# Side-chain swaps in a minibinder against SfmC

The target was the probable fimbrial chaperone SfmC from Escherichia coli.

Target sequence: AGGIALGATRIIYPADAKQTAVWIRNSHTNERFLVNSWIENSSGVKEKSFIITPPLFVSEPKSENTLRIIYTGPPLAADRESLFWMNVKTIPSVDKNALNGRNVLQLAILSRMKLFLRPIQLQELPAEAPDTLKFSRSGNYINVHNPSPFYVTLVNLQVGSQKLGNAMAAPRVNSQIPLPSGVQGKLKFQTVNDYGSVTPVREVNLN

Starting minibinder, 72 residues: DLTLDVTIRKNGREPDRQRAELIEETDDTVTFRFENPNDVEIEVELPVASSADVPLEVGAHGYDLELVYRRD

Co-folded model of the target and the binder:
Amino acid sequence: AGGIALGATRIIYPADAKQTAVWIRNSHTNERFLVNSWIENSSGVKEKSFIITPPLFVSEPKSENTLRIIYTGPPLAADRESLFWMNVKTIPSVDKNALNGRNVLQLAILSRMKLFLRPIQLQELPAEAPDTLKFSRSGNYINVHNPSPFYVTLVNLQVGSQKLGNAMAAPRVNSQIPLPSGVQGKLKFQTVNDYGSVTPVREVNLN
Amino acid sequence: DLTLDVTIRKNGREPDRQRAELIEETDDTVTFRFENPNDVEIEVELPVASSADVPLEVGAHGYDLELVYRRD
Repeated sequence: AGGIALGATRIIYPADAKQTAVWIRNSHTNERFLVNSWIENSSGVKEKSFIITPPLFVSEPKSENTLRIIYTGPPLAADRESLFWMNVKTIPSVDKNALNGRNVLQLAILSRMKLFLRPIQLQELPAEAPDTLKFSRSGNYINVHNPSPFYVTLVNLQVGSQKLGNAMAAPRVNSQIPLPSGVQGKLKFQTVNDYGSVTPVREVNLN
Repeated sequence: DLTLDVTIRKNGREPDRQRAELIEETDDTVTFRFENPNDVEIEVELPVASSADVPLEVGAHGYDLELVYRRD
């Protein structure tokens, strides 16, 4: 079916890059969309240190446009990734004369994707980061220690038969994942890599 | 209660069905949130008065979404 698609589901911005780009494609045969894009920090506030160009445009049917993303802020941590969120909001943009009196449902879709500003001189490899995670149980939580400099996205988490929500382990810190009382068993999980692919299942003991 | 049920389809994959989280409601609009299988967070904003119990089909990021809005 037709729709709006981005060329990535997460963005890796090398810290020394002057810019990066992601394509946005409208595969509809007849529908136009207004597209509004911006970057937020981890607190959900619009981030002044990023520029997206164009920040607002009309995506024509069967077209592709390039969003350019430019970091203009001060140097960030050199030993770990910094997390931001790319927001892309799409709203049908219809010519009322072309509708000839038809009713058109107006709904907005906002897509939010992780954007990782990645230092250039890291010795560690992103693909190996999931294997460095350390897990332990503490009461109603799973503690996750991430010694790597990369954010690691955890999906399809399960302890025994209990499914858990998605999580993300921030670099070089401990994070906590809620665990209901009385749940026993190994932790199974998968991760999402730089290319947006879900990696093979990993199992670890929590005892 | 306002709810949004989401079915996410991509060729060659089992449909993913979930109840989206209501995150904001104003007098005129309601906003729901869910995640697609590749870790993209999606918010859907629609008028509170939108037709209920009628499937709406939308494409996003290479997935076909079927949305069913309900008011009780």

Every structure and every verdict on binding here was a prediction from a modelled interface, with nothing measured.

## Round 1

With binder Asn38 to Asp and Glu43 to Asp, the modelled complex seemed about as tightly bound as the start, our first incumbent. Loop residue 38 still rested against the target's Thr9 but lost its hydrogen bond to the backbone of target Gly196. On binder strand 5, residue 43 kept both its packing and its backbone hydrogen bond with target Leu110. A bond between backbones can survive a shorter side chain, which may explain the tolerance. Neither swap was kept.

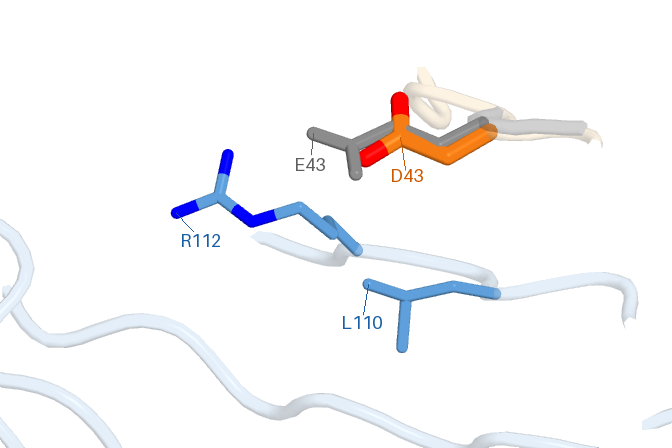
Glu43 to Asp, with the old side chain in gray, the new one in orange, and target Leu110 and Arg112 in blue. Only one of the repeated predictions is pictured each time, with dashes for its possible hydrogen bonds; only those that persist from model to model count as bonds in the text.

## Round 2

The binder with Val40 to Gln and Glu45 to Tyr was a weaker predicted hit than the incumbent. Both positions lay on strand 5. Valine had nestled against the target's Thr9, Ser111 and Met113, whereas the polar glutamine kept only Thr9. Tyrosine gave up a salt bridge to target Lys89 and instead lay across that lysine, Ala108 and Leu110. Either trade could have been costly, and both swaps were dropped.

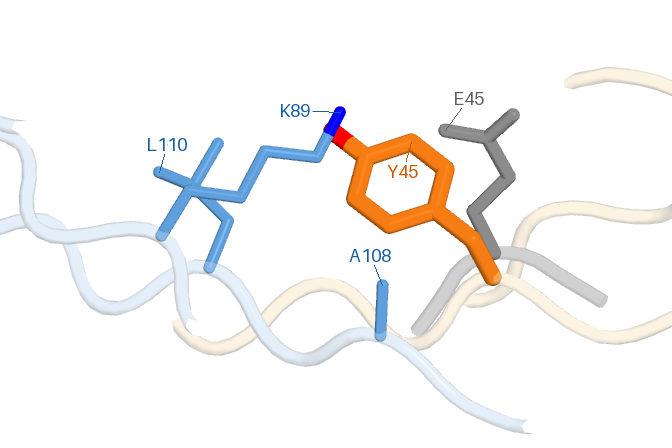
Glu45 to Tyr, beside target Lys89, Ala108 and Leu110.

## Round 3

A note on binder Ile42 to Lys and Pro47 to Leu: predicted binding went down sharply. On strand 5, the isoleucine had only grazed target Ile109, Leu110 and Ser111, and the proline had brushed target Gln106. The variant could not be placed reliably, so it offered no new contacts to inspect. A charge near that largely hydrophobic stretch may have been unwelcome, or the binder's own fold may have suffered. The incumbent stayed.

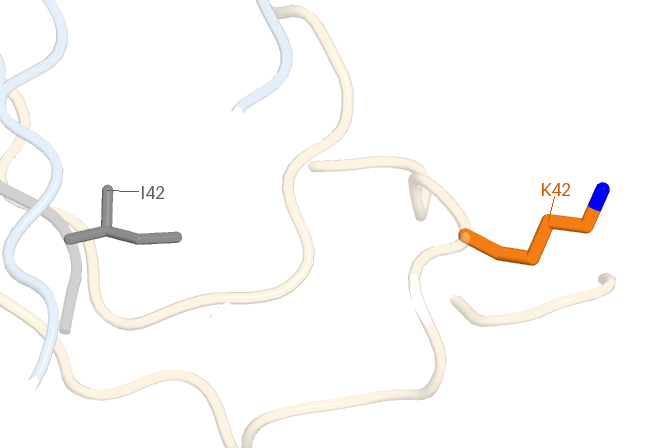
Ile42 to Lys, with the old binder laid onto the new pose and no target residue near enough to draw.

## Round 4

Here the binder carried Asn38 to Asp, Val40 to Ile and Glu45 to Ile, and it roughly matched the incumbent in predicted binding. Its Asp38 only skimmed target Thr9, while its Ile40 leaned on target Thr9 and Ser111. Binder Ile45 lost the salt bridge but pressed against target Ala108, keeping their backbone hydrogen bond. The salt bridge therefore looked dispensable, at least in this company. Nothing was carried forward.

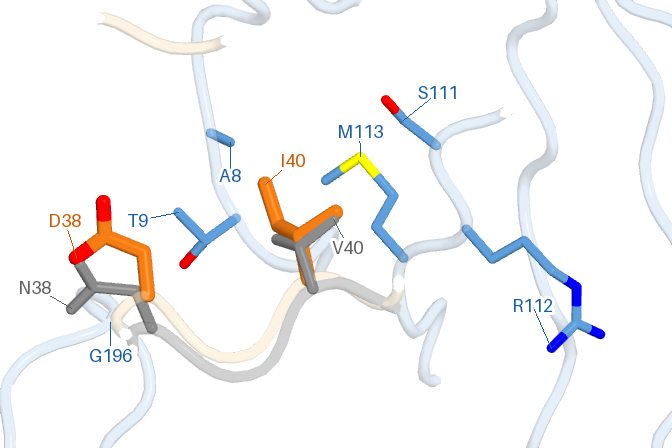
Val40 to Ile and Asn38 to Asp, near target Thr9, Ser111, Met113 and Gly196.

## Round 5

With binder Asp16 to Ala and Asp27 to Pro, the computed complex seemed about as tightly bound as the incumbent's. Position 16 sat on strand 2 and position 27 in a loop, and neither had lasting contact with the target before or after. That probably explained the indifference, although some contacts shifted elsewhere. The incumbent was unchanged.

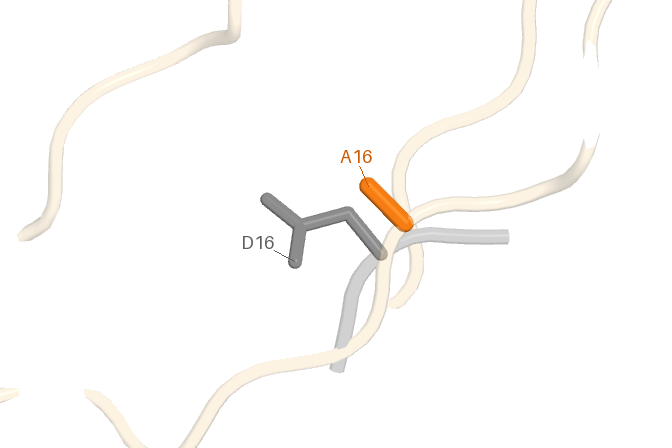
Asp16 to Ala, with no target residue close enough to draw.

## Round 6

The binder with Pro37 to Gly, Asn38 to Gln and Val40 to Gln was predicted to be a hit comparable to the incumbent. In the loop, residue 37 lost a faint touch on target Val198, and residue 38 lost its bond to target Gly196. Binder Gln40 again held only target Thr9. So glutamine at 40 did not always bring a penalty, which cautioned against blaming it alone for round 2. These swaps were set aside.

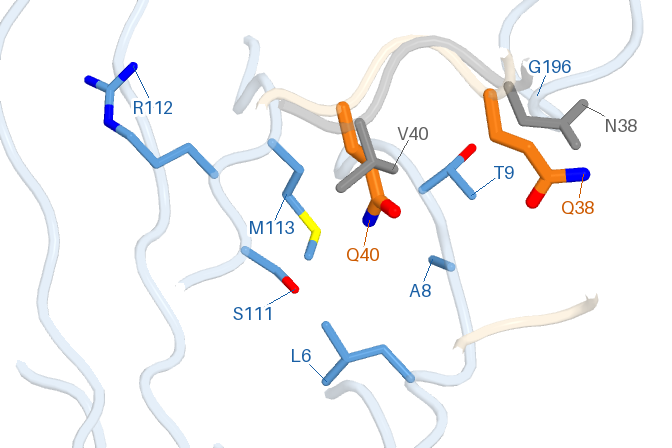
Val40 to Gln and Asn38 to Gln, near target Thr9, Ser111, Met113 and Gly196.

## Round 7

For binder Asp39 to Val and Leu56 to Met, predicted binding stayed about level. On strand 5, the aspartate had formed salt bridges with target Arg10 and Lys114; valine gave up both and settled against target Thr153. On strand 6, methionine met target Leu105 as leucine had. New packing, including binder Glu41 against target Trp85, may have offset the lost charge pairs. Neither swap was retained.

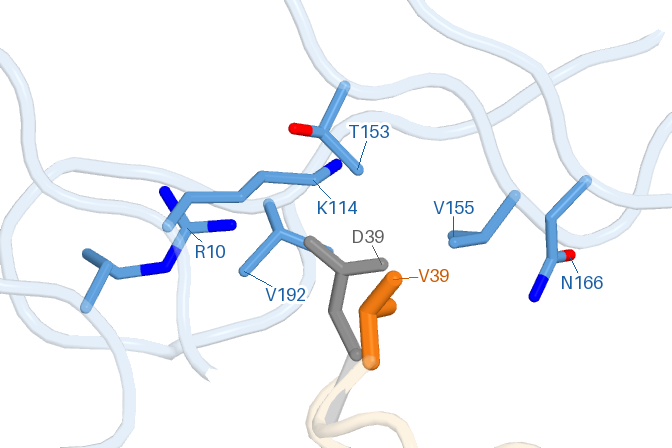
Asp39 to Val, among target Arg10, Lys114, Thr153 and Val192.

## Round 8

This binder, carrying Pro47 to Asn and His61 to Trp, underperformed the incumbent by a wide margin in predicted binding. From its loop, the histidine had hydrogen-bonded to target Ser111 and, backbone to backbone, to target Ile4. Tryptophan bonded instead to the backbone of target Leu6 and Ala8, while the asparagine gained a backbone bond to target Gln106. Those contacts did not explain so large a fall. The bulky ring was one suspect; losing the proline, as in round 3, was another. Both swaps were discarded.

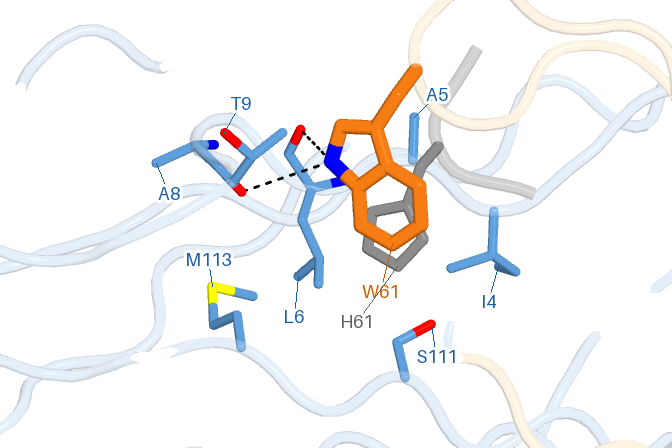
His61 to Trp, near target Ile4, Leu6, Ala8, Thr9 and Ser111.

## Round 9

With binder Glu41 to Asp, Val44 to Trp and Glu45 to Leu, the modelled complex seemed far more loosely bound. In the incumbent, the two glutamates had paired with target Arg112 and Lys89 respectively, and the valine had rested on target Leu107. No trustworthy arrangement emerged for the variant. Tryptophan may have crowded strand 5, but three simultaneous swaps left the cause open. The incumbent remained.

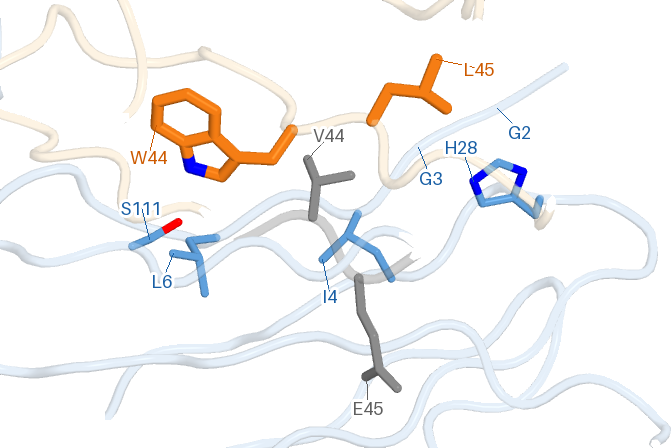
Glu45 to Leu and Val44 to Trp, with the old binder laid onto the new pose near target Ile4, Leu6, His28 and Ser111.

## Round 10

The binder with Val40 to Ile and Leu56 to Ile was a stronger predicted hit and became the incumbent. Its Ile40 met target Thr9 and Ser111, though not Met113 in this model, and its Ile56 kept leucine's contact with target Leu105. No new partner accounted for the gain. Isoleucine is hydrophobic and branches close to the backbone, which suits strands, so subtler fit or steadier strands may have helped. Neither swap was tested alone.

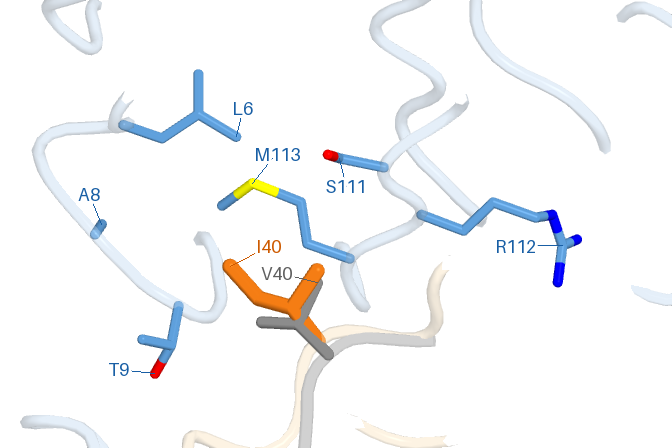
Val40 to Ile, beside target Thr9, Ser111 and Met113.

## Round 11

A note on binder Asn38 to Asp and Glu45 to Ile: predicted binding went up slightly, and both joined the incumbent. Residue 38 stayed against target Thr9. Residue 45 exchanged its salt bridge with target Lys89 for packing against target Ala108, a small nonpolar partner plausibly suited to isoleucine. This design differed from the round 4 variant only by Ile56, suggesting that residue mattered in this setting.

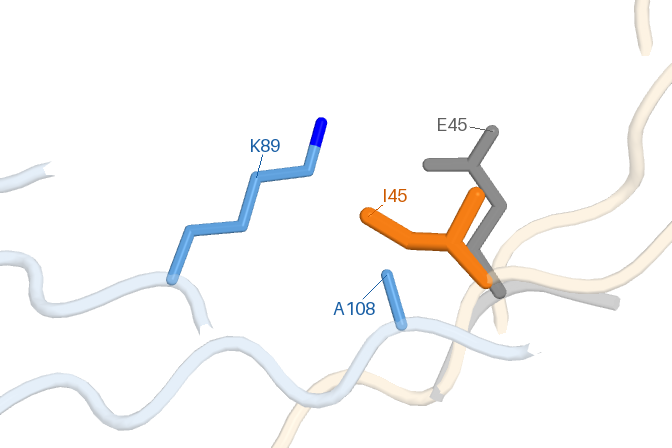
Glu45 to Ile, beside target Lys89 and Ala108.

## Round 12

Carrying Glu43 to Ile, Val44 to Met and Ser51 to Val, the binder fell far short of the incumbent in predicted binding. Its Ile43 held target Leu110 but lost glutamate's contact with target Arg112. Methionine reached target Ile109 as well as Leu107, and loop residue 51 stayed clear of the interface. Meanwhile, binder Ile40 and Ile42 slipped off target Met113 and Ser111 respectively, hinting that strand 5 sat less well. None of the swaps survived.

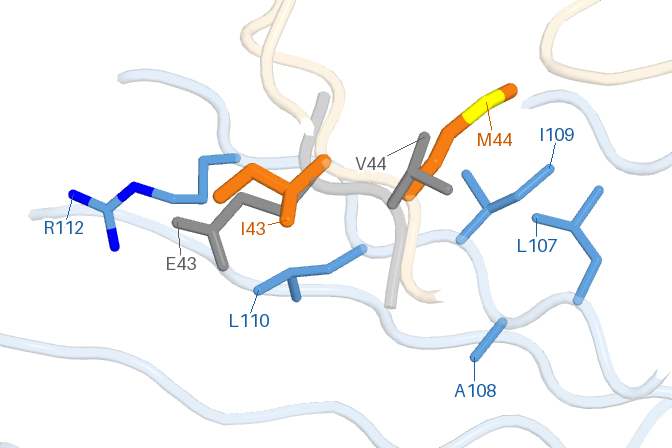
Glu43 to Ile and Val44 to Met, along target Leu107, Ile109, Leu110 and Arg112.

## Round 13

With binder Ile40 to Val, Val48 to Ile and Ala60 to Val, the computed complex seemed more loosely bound. In the current incumbent, Ile40 did reach target Met113, and the shorter valine lost that contact. Loop residue 48 had no steady partner either way, and binder Val60 on strand 6 merely brushed target Ile4, Ile109 and Ser111. This fitted a preference for isoleucine at 40 without proving it. The incumbent held.

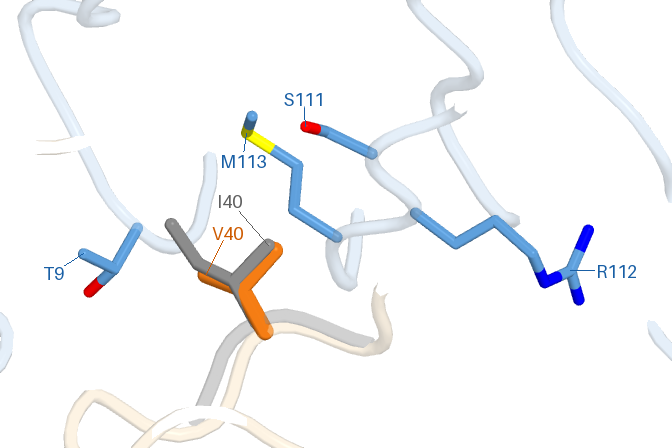
Ile40 to Val, beside target Thr9, Ser111, Arg112 and Met113.

## Round 14

The binder with Glu35 to Thr, Glu43 to Asp and Asp53 to Gly was a slightly stronger predicted hit, and all three were kept. On strand 4, threonine lost glutamate's hydrogen bond to target Asn166. Binder Asp43 preserved its hold on target Leu110 but no longer lay against target Arg112, and loop residue 53 remained out of steady contact. The contacts did not explain the small gain.

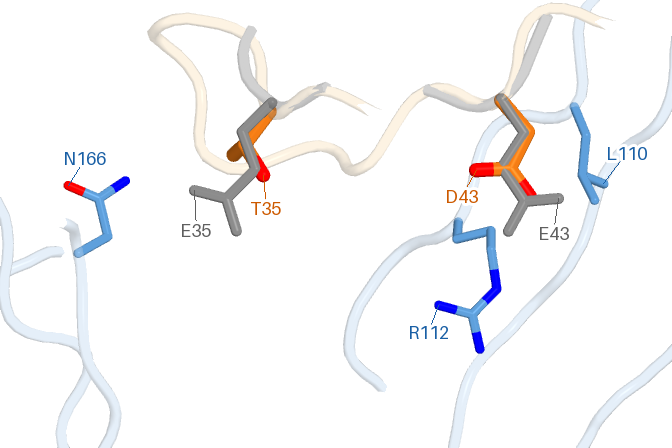
Glu43 to Asp and Glu35 to Thr, near target Leu110, Arg112 and Asn166.

## What this target wanted

The round 14 design was the best overall, with far better predicted binding than the start. It carried Thr35, Asp38, Ile40, Asp43, Ile45, Gly53 and Ile56, and its interface was modelled with confidence.

Final sequence: DLTLDVTIRKNGREPDRQRAELIEETDDTVTFRFTNPDDIEIDVILPVASSAGVPIEVGAHGYDLELVYRRD

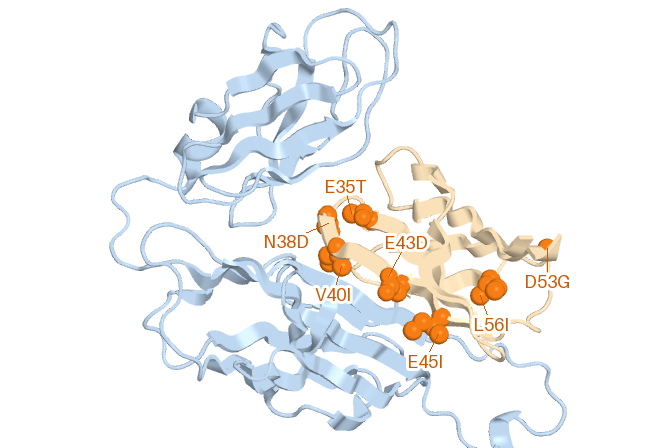
The whole final complex, with the target pale blue, the binder pale orange and side chains differing from the start as orange spheres.

The predictions favored a binder strand paired with the target's own, through backbone bonds from binder positions 41, 43 and 45 to target Arg112, Leu110 and Ala108. Branched hydrophobic side chains supplied packing: binder Ile40 against target Thr9, Ser111 and Met113, Ile42 against target Ser111, Ile45 against target Ala108, and Ile56 and Val58 along target Leu105, Leu107 and Ile109. Acids at binder 39 and 41 met target Arg10, Lys114 and Arg112, though the one at 39 appeared replaceable, and binder His61 linked target Ile4 and Ser111.

The predictions disfavored combinations that put lysine at binder 42, enlarged Val44, replaced Pro47 or put tryptophan at 61. Since each came with other swaps, the cautious choice was to keep Ile42, Val44, Pro47 and His61 together.